Substitutions in a minibinder against a bacterial MaoC family dehydratase

The target was a bacterial MaoC family dehydratase.

Target sequence: MANKTVIDGIAGLEALAGKDLGKSEWRTMKYEDIVRFADATGDHQWIHVDRERVKRDSPFGAPIAHGYFTLSLIAGLFFEMVETRNFGMVINYGLNKVRFPAPLKEGQRYRLAMKMQDAKQAGNAVEALVAATIEVEGESKPACAAEVVFRFYETK

Starting binder sequence: GRKGLKKLEELAKILKSLMDFDTDASEFPTPLQRVLYLIVMALYNGVITQEQMDEFIEKAHKAWEESQ

Predicted starting complex, target first:
């Protein structure tokens, strides 16, 4: 990620309103990471972890990542794409809307694509509304489509 | 036979009616795979339980056997 987008203070954040923030590098969905997410959350549904059953009962023939795992990828990839300057904190404040239109199979490549929809003052923070998708290489539908609310807090 | 295929079509209708967004299974070549995809998407989106999924999978396999 040699070419991060720099967000320098409130003015830098507001200047990005309405703009495409680009796309991350591709990453590969690893079975081991699906299992780690299953272990952390307790969701060991066979569609995610049972490599033998998926051969018979899944149309994909492979384990798929949890929908919430694909959502959870957004924050880390955001900070790989973006460098913040002259802020104290940036927090995942919330989500307005999330959908999981297509699964993400083990071995598939994914990346984050983002558009800054809006940036507005909310008390002592600026609230950035970001349209985020987890794109899947070779697929027309994303694994996750979300409206993410980040809060950028100033330092003294 | 025709009975098996009609049962698969009915399963697909039920699963599509439970989801609040368009689900396109046309990339899958067999009626069984299309129904299995709809079942997985219904579970993934939280509109059926694991017990319901297992029941739908068994019904789908039975219907497919009857269609052959």
């Amino acid at each position: 990620m040699a070419n991060k987008t720099v967000i320098d203070g409130i003015a830098g954040l507001e200047a990005l309103a309405g703009k495409d923030l680009g796309k991350s590098e591709w990453r590969t969905m690893k079975y081991e990471d699906i299992v780690r997410f299953a272990d952390a959350t307790g969701d060991h549904q066979w569609i995610h972890v049972d490599r033998e059953r998926v051969k018979r009962d899944s149309p994909f023939g492979a384990p798929i990542a949890h929908g919430y795992f694909t959502l959870s990828l957004i924050a880390g990839l955001f900070f790989e794409m973006v460098e913040t300057r002259n802020f104290g904190m940036v927090i995942n404040y919330g989500l307005n809307k999330v959908r999981f239109p297509a699964p993400l199979k083990e071995g598939q490549r994914y990346r984050l694509a983002m558009k800054m929809q809006d940036a507005k003052q909310a008390g002592n923070a600026v609230e950035a509304l970001v349209a985020a998708t987890i794109e899947v290489e070779g697929e027309s539908k994303p694994a996750c489509a979300a409206e993410v609310v980040f809060r950028f807090y100033e330092t003294k | 036979g025709r009975k098996g295929l009609k049962k698969l079509e009915e399963l697909a209708k039920i699963l599509k009616s439970l989801m609040d967004f368009d689900t396109d299974a046309s990339e899958f070549p067999t009626p069984l795979q299309r129904v299995l995809y709809l079942i997985v998407m219904a579970l993934y989106n939280g509109v059926i339980t694991q017990e319901q999924m297992d029941e739908f999978i068994e019904k789908a396999h039975k219907a497919w056997e009857e269609s052959q």

All structures and binding effects described here were predicted by computation, and none was measured.

Trial 1. After M41H, the binder showed about the same predicted affinity as the starting design. Met41, in the binder's second helix, had only grazed target Phe100, Pro101 and Pro103, and histidine made no lasting contact. Elsewhere, binder Val40 gained packing against target Trp46 and binder Tyr44 against target Gln45, while binder Gln50 lost its hydrogen bond to that glutamine. In this setting the methionine apparently had little to lose. The starting sequence remained the working design.

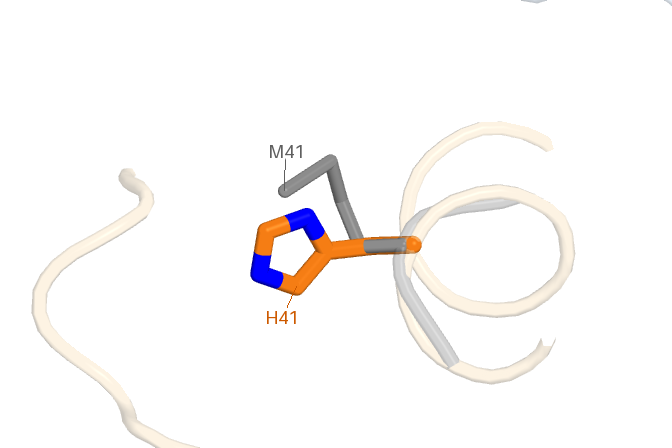
M41H, with the old binder laid onto the new pose, the old side chain gray and the new one orange; target residues, blue in the close-ups, are here too distant to be drawn. Throughout, dashed lines are the polar contacts of just the one model drawn; a bond that most other predictions lack is treated as absent in the text.

Trial 2. In the predictions, H61N appeared to compromise binding. His61, in the binder's third helix, had rested against target Arg56 and formed a hydrogen bond with target Asp57. The asparagine variant could not be placed reliably on the target. Asparagine can also form hydrogen bonds, but it probably lacked the reach and flat surface that had let histidine serve both neighbors. His61 was retained.

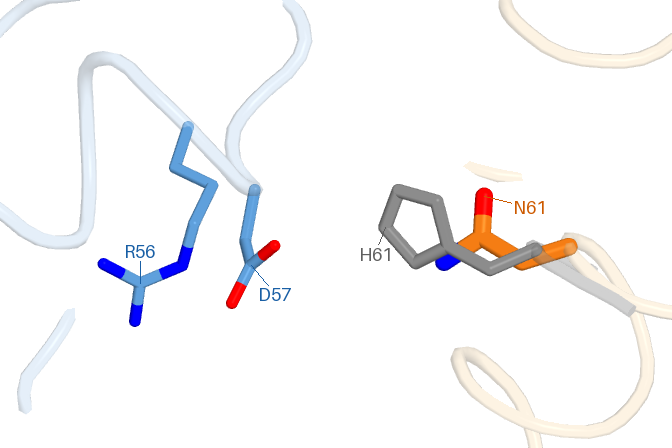
H61N, shown with target Arg56 and Asp57.

Trial 3. When N45W was modeled, the complex with the target was greatly stabilized. Asn45, in the binder's second helix, had made no persistent contact, whereas tryptophan formed a hydrogen bond to the backbone of target Phe100. Its neighbors also became more engaged: binder Met41 now packed against target Phe60 and Pro103, and binder Tyr44 reached the same proline. The indole ring carries a hydrogen bond donor on a large, rigid frame, and it may have secured this part of the helix against the target loop. The gain could have come from the bond, the added packing or both. N45W was carried into the working design.

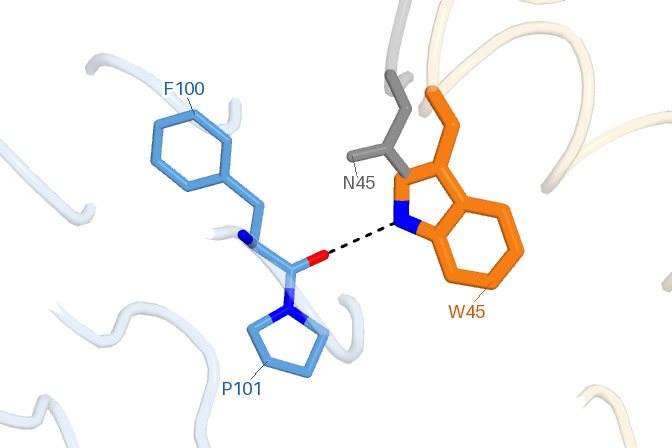
N45W, shown with target Phe100 and Pro101.

Trial 4. After I57T, the binder showed a large loss in predicted affinity relative to the working design. Ile57, in the binder's third helix, had lain against target Trp46 and Asp57, and threonine kept only the aspartate contact. Threonine is branched like isoleucine but smaller and more polar, so it was probably a poor cover for the tryptophan ring. New packing of binder Leu43 on target Gln45 and binder Tyr44 on target Phe100 did not compensate, and the substitution was discarded.

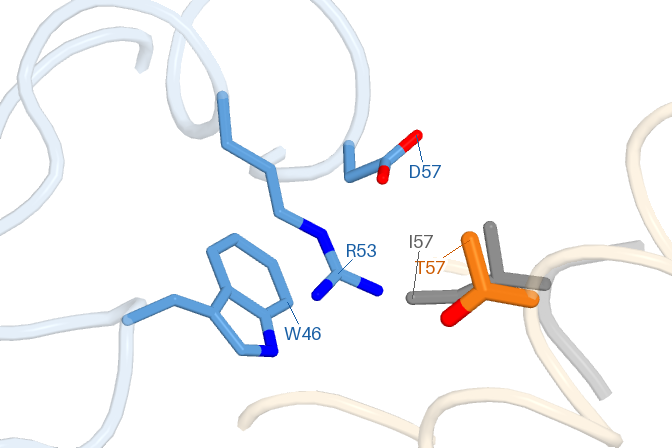
I57T, shown with target Trp46, Arg53 and Asp57.

Trial 5. By computation, M41V appeared to compromise binding severely. Binder Met41 had been touching target Phe60 and Pro103, but valine held neither, and the binder shifted on the target. Binder Val40 traded target Pro59 for Trp46, binder Leu43 and Tyr44 lost target Ile47 and His48, respectively, and binder His61 gained a hydrogen bond to the backbone of target Arg56. Valine was presumably too short to span the gap. The contrast with the neutral M41H suggested that this position mattered more once Trp45 was present, although the replacements also differed. Met41 stayed.

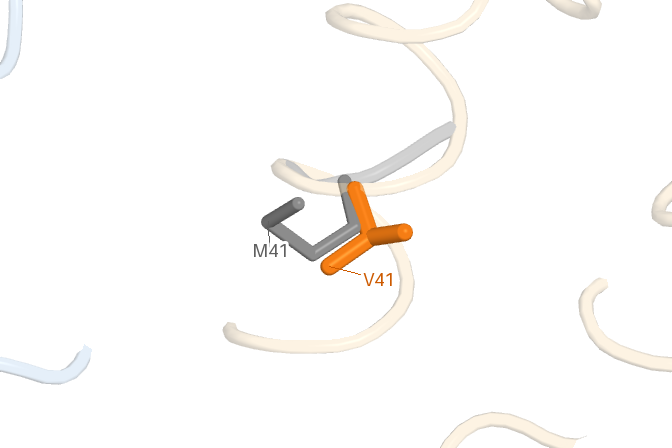
M41V, with the old binder laid onto the new pose and no target residue near enough to be drawn.

Trial 6. When K6E was modeled, the complex was essentially unaffected. Position 6 lay in the binder's first helix, where neither lysine nor glutamate made a steady contact with the target. That separation from the interface probably explained why even a reversal of charge was tolerated. The working design kept Lys6.

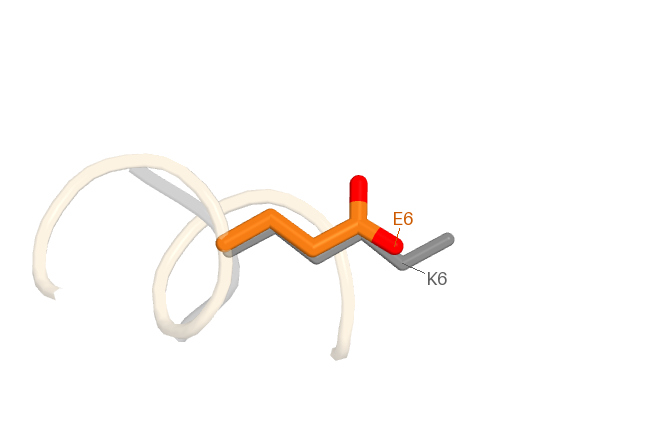
K6E, with no target residue near enough to be drawn.

Trial 7. After D22L, the binder showed a loss in predicted affinity. Asp22, in a binder loop, had made a backbone hydrogen bond to target Lys141, while leucine found no regular partner. Binder Asp24 formed a salt bridge with that lysine instead. Binder Met53 gained packing on target Ile47 as binder Val40 lost it, and binder Asp54 gained a hydrogen bond to target Trp46. These mixed changes did not clearly explain the loss, though aspartate may have suited the loop's shape better. The substitution was not kept.

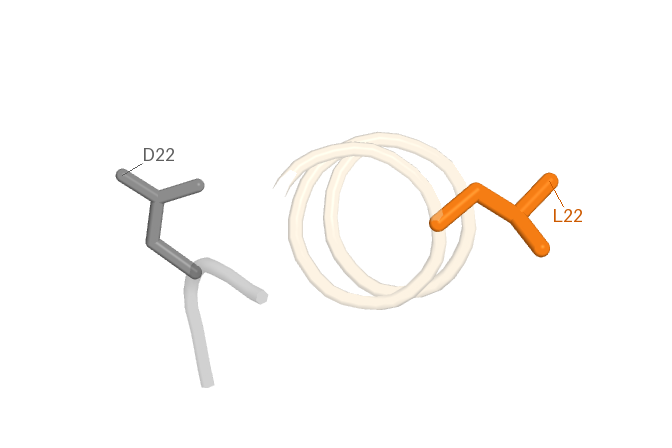
D22L, with the old binder laid onto the new pose and no target residue close enough to appear.

Trial 8. In the predictions, F28D appeared to weaken binding greatly. From a binder loop, Phe28 had packed against target Pro59 and Phe60, whose rings offer a nonpolar surface well suited to an aromatic partner. No dependable arrangement of the complex emerged with aspartate. A short, charged side chain would cover little of this patch and be costly to remove from water, which probably accounted for the result. Phe28 was retained.

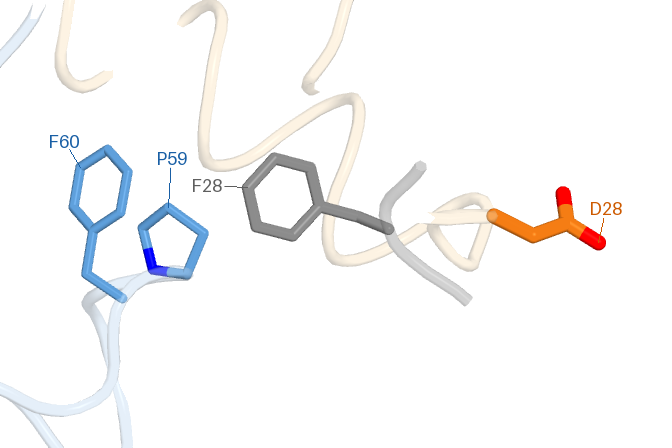
F28D, with the variant laid onto the earlier design's pose beside target Pro59 and Phe60.

Trial 9. When L36D was modeled, the complex was strongly destabilized. Leu36, in the binder's second helix, had sat against target Asp57 and Pro59, and the variant's position on the target was uncertain. Aspartate resembles leucine in outline, but it would replace nonpolar packing with a negative charge close to the target's own aspartate. Both effects plausibly contributed, and the working design kept Leu36.

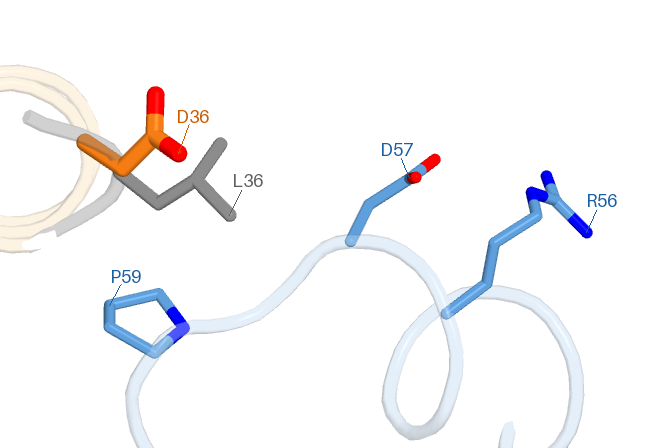
L36D, shown with target Arg56, Asp57 and Pro59.

Trial 10. After Y44M, the binder's predicted affinity fell far below that of the working design. Tyr44, in the binder's second helix, had nestled among target His48, Ile64, Gly67 and Pro103, whereas methionine made no sustained contact. The effect spread along the helix: binder Met41 lost target Phe60 and Pro103, and binder Trp45 lost its hydrogen bond to the backbone of target Phe100. The broad tyrosine ring thus seemed to support a cluster of interactions that a slender, flexible chain could not. Tyr44 stayed.

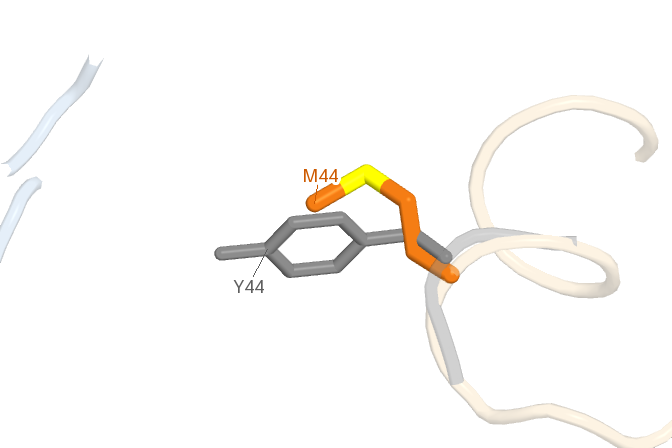
Y44M, with the old binder laid onto the new pose and no target residue within drawing distance.

Trial 11. By computation, H61R appeared to compromise binding. In place of binder His61's packing on target Arg56 and hydrogen bond to target Asp57, arginine bonded to the backbone of the former and made a salt bridge with the latter. However, binder Leu36 lost its contact with that aspartate, and binder Gln50 lost its hydrogen bond to target Gln45. Accommodating the longer side chain may have cost more than the salt bridge returned. Together with H61N, this suggested that histidine's size and shape suited the site, and it was retained.

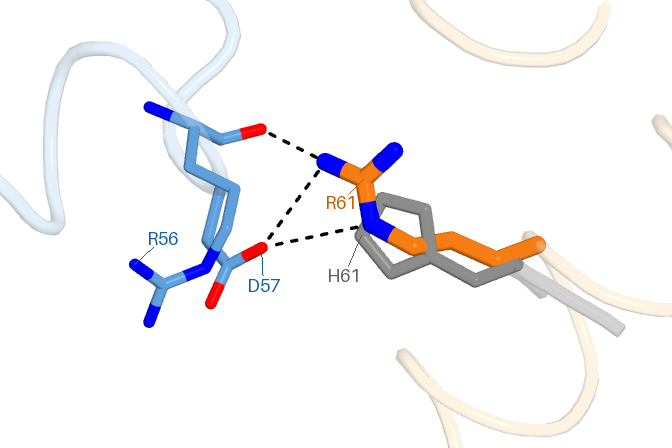
H61R, shown with target Arg56 and Asp57.

Trial 12. When F28I was modeled, the complex was greatly destabilized. Where binder Phe28 had covered target Pro59 and Phe60, the isoleucine variant gave no trustworthy binding geometry. Since isoleucine is nonpolar and, like aspartate, fared very poorly, hydrophobicity alone seemed insufficient. The patch probably required the reach or flat face of the aromatic ring. The substitution was discarded.

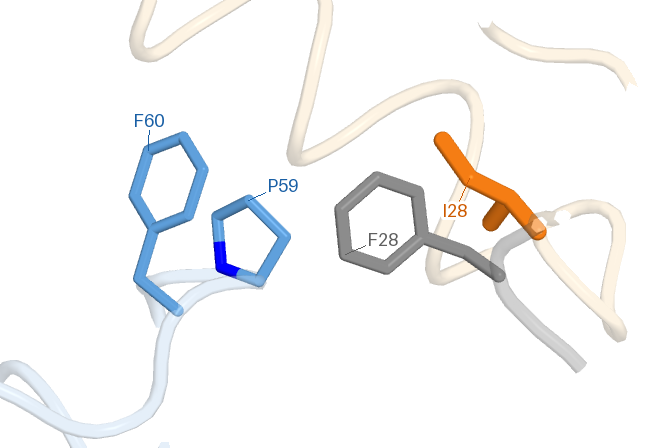
F28I, shown with target Pro59 and Phe60.

Trial 13. After M41F, the binder showed a steep loss in predicted affinity. Binder Met41 had fitted against target Phe60 and Pro103, but the phenylalanine variant could not be positioned with confidence. A rigid ring may have been too bulky where valine had been too short, implying that methionine's long, unbranched chain suited the space in the Trp45 design. Met41 was again retained.

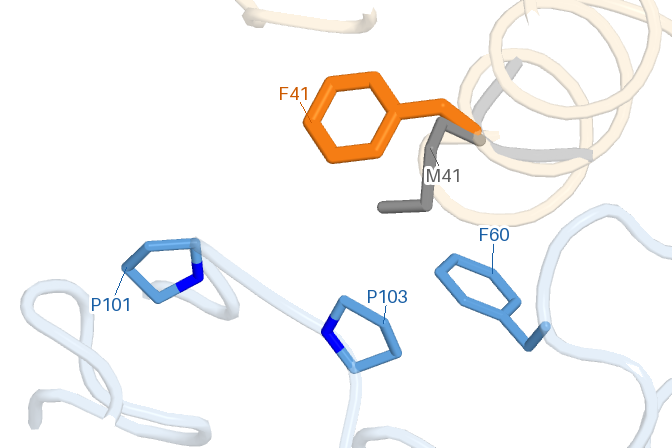
M41F, with the variant laid onto the earlier design's pose beside target Phe60, Pro101 and Pro103.

Trial 14. In the predictions, D54M appeared to impair binding severely. Asp54, in the binder's third helix, had formed a salt bridge with target Arg53. With methionine, the binding mode was unresolved. An uncharged side chain cannot supply that pairing, so the result suggested that the salt bridge helped to locate the helix on the target. The working design kept Asp54.

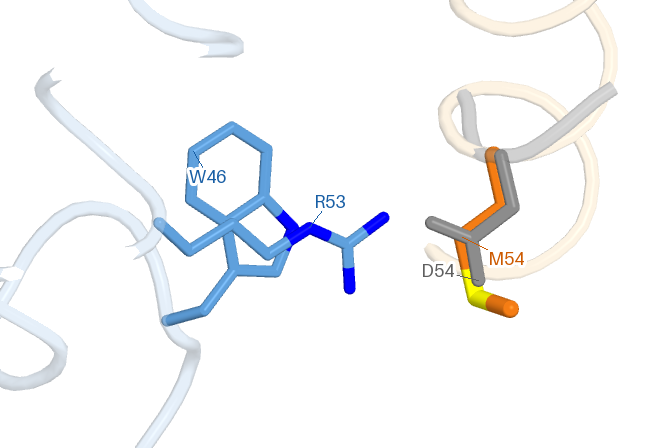
D54M, shown with target Trp46 and Arg53.

Trial 15. When I57K was modeled, the complex was strongly destabilized. Binder Ile57 had contacted target Trp46 and Asp57, and although lysine could in principle pair with the aspartate, no reliable placement was found. Its charge may have been unwelcome beside the tryptophan and near target Arg53. Like the threonine result, this pointed to a need for nonpolar bulk, and Ile57 stayed.

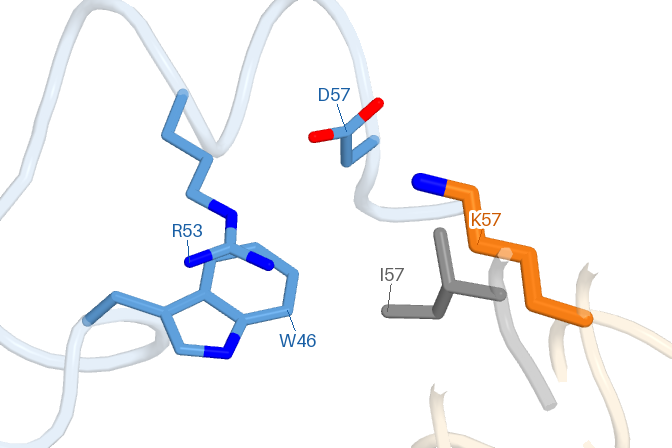
I57K, shown with target Trp46, Arg53 and Asp57.

Trial 16. After Y44L, the binder showed a large drop in predicted affinity. Leucine merely brushed target Gln45, giving up binder Tyr44's contacts with target His48, Ile64, Gly67 and Pro103. The binder shifted, its Met41 left target Phe60 and Pro103, and its Val40 moved from target Pro59 to Trp46. A new hydrogen bond from binder His61 to the backbone of target Arg56 did not make up the difference. As with methionine, an aliphatic side chain seemed unable to replace the tyrosine ring, and the substitution was rejected.

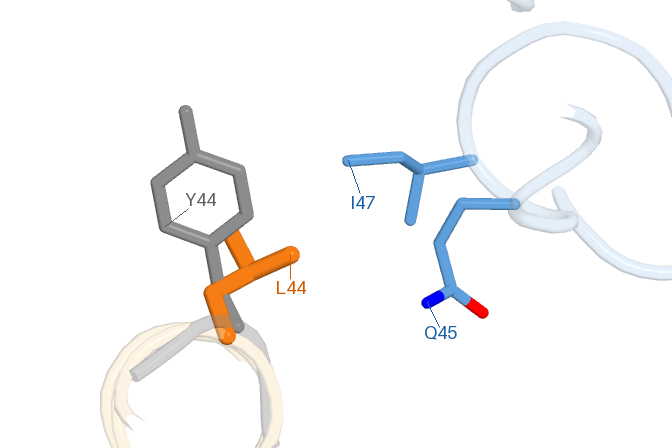
Y44L, with the old binder laid onto the new pose beside target Gln45 and Ile47.

Trial 17. By computation, M53S appeared to boost binding. Met53, in the binder's third helix, had packed against target Trp46, and serine formed a hydrogen bond with that residue instead. Binder Val40 gained contacts with target Trp46, Ser58 and Phe60, while binder Gln50 lost both its packing and its hydrogen bond to target Gln45. A serine hydroxyl can accept a hydrogen bond from the indole nitrogen, and the smaller side chain may also have let the second helix settle closer. M53S was carried into the working design.

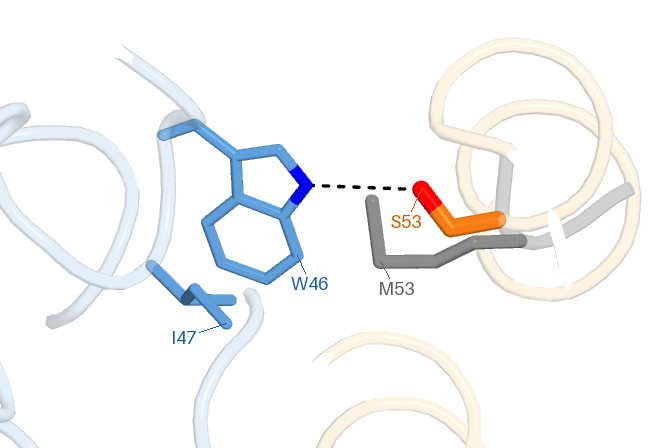
M53S, shown with target Trp46 and Ile47.

The best design overall combined N45W and M53S. It was predicted to bind far better than the starting design, and its interface was modeled with confidence.

Final binder sequence: GRKGLKKLEELAKILKSLMDFDTDASEFPTPLQRVLYLIVMALYWGVITQEQSDEFIEKAHKAWEESQ

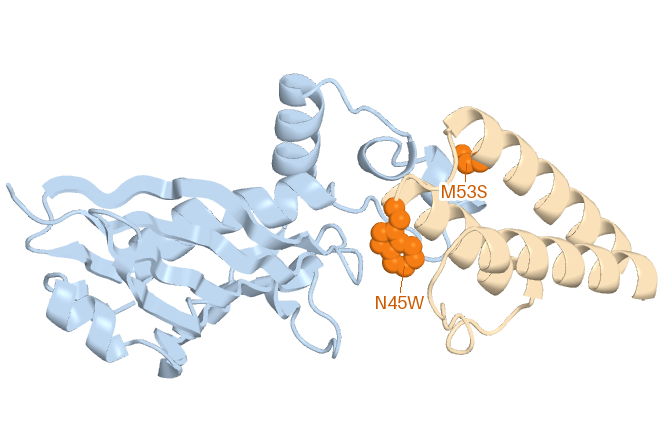
The whole final complex, with the target pale blue, the binder pale orange and the side chains that differ from the start as orange spheres.

Against this target, the predictions favored closely fitted packing from the binder's second helix and a nearby loop. Binder position 28 did best with an aromatic ring against target Pro59 and Phe60, and position 36 with nonpolar leucine beside target Asp57. On the binder, flexible Met41, aromatic Tyr44 and the hydrogen bond donor Trp45 appeared to work together at the target loop spanning Phe100 to Pro103, with the tyrosine also reaching target Ile47, His48, Ile64 and Gly67. Binder Tyr37, Val40, Leu43 and Gln50 supplied further packing, but their preferences were not tested.

Along the binder's third helix, the predictions favored small, polar Ser53 and nonpolar Ile57 around target Trp46, acidic Asp54 opposite target Arg53, and His61 beside target Arg56 and Asp57. They disfavored charge at binder positions 28, 36 and 57, a smaller polar residue at 57, aliphatic replacements for the rings at 28 and 44, and loss of the acid at 54. Valine or phenylalanine at 41 and asparagine or arginine at 61 also lowered predicted binding, suggesting that a side chain needed a suitable shape as well as suitable chemistry.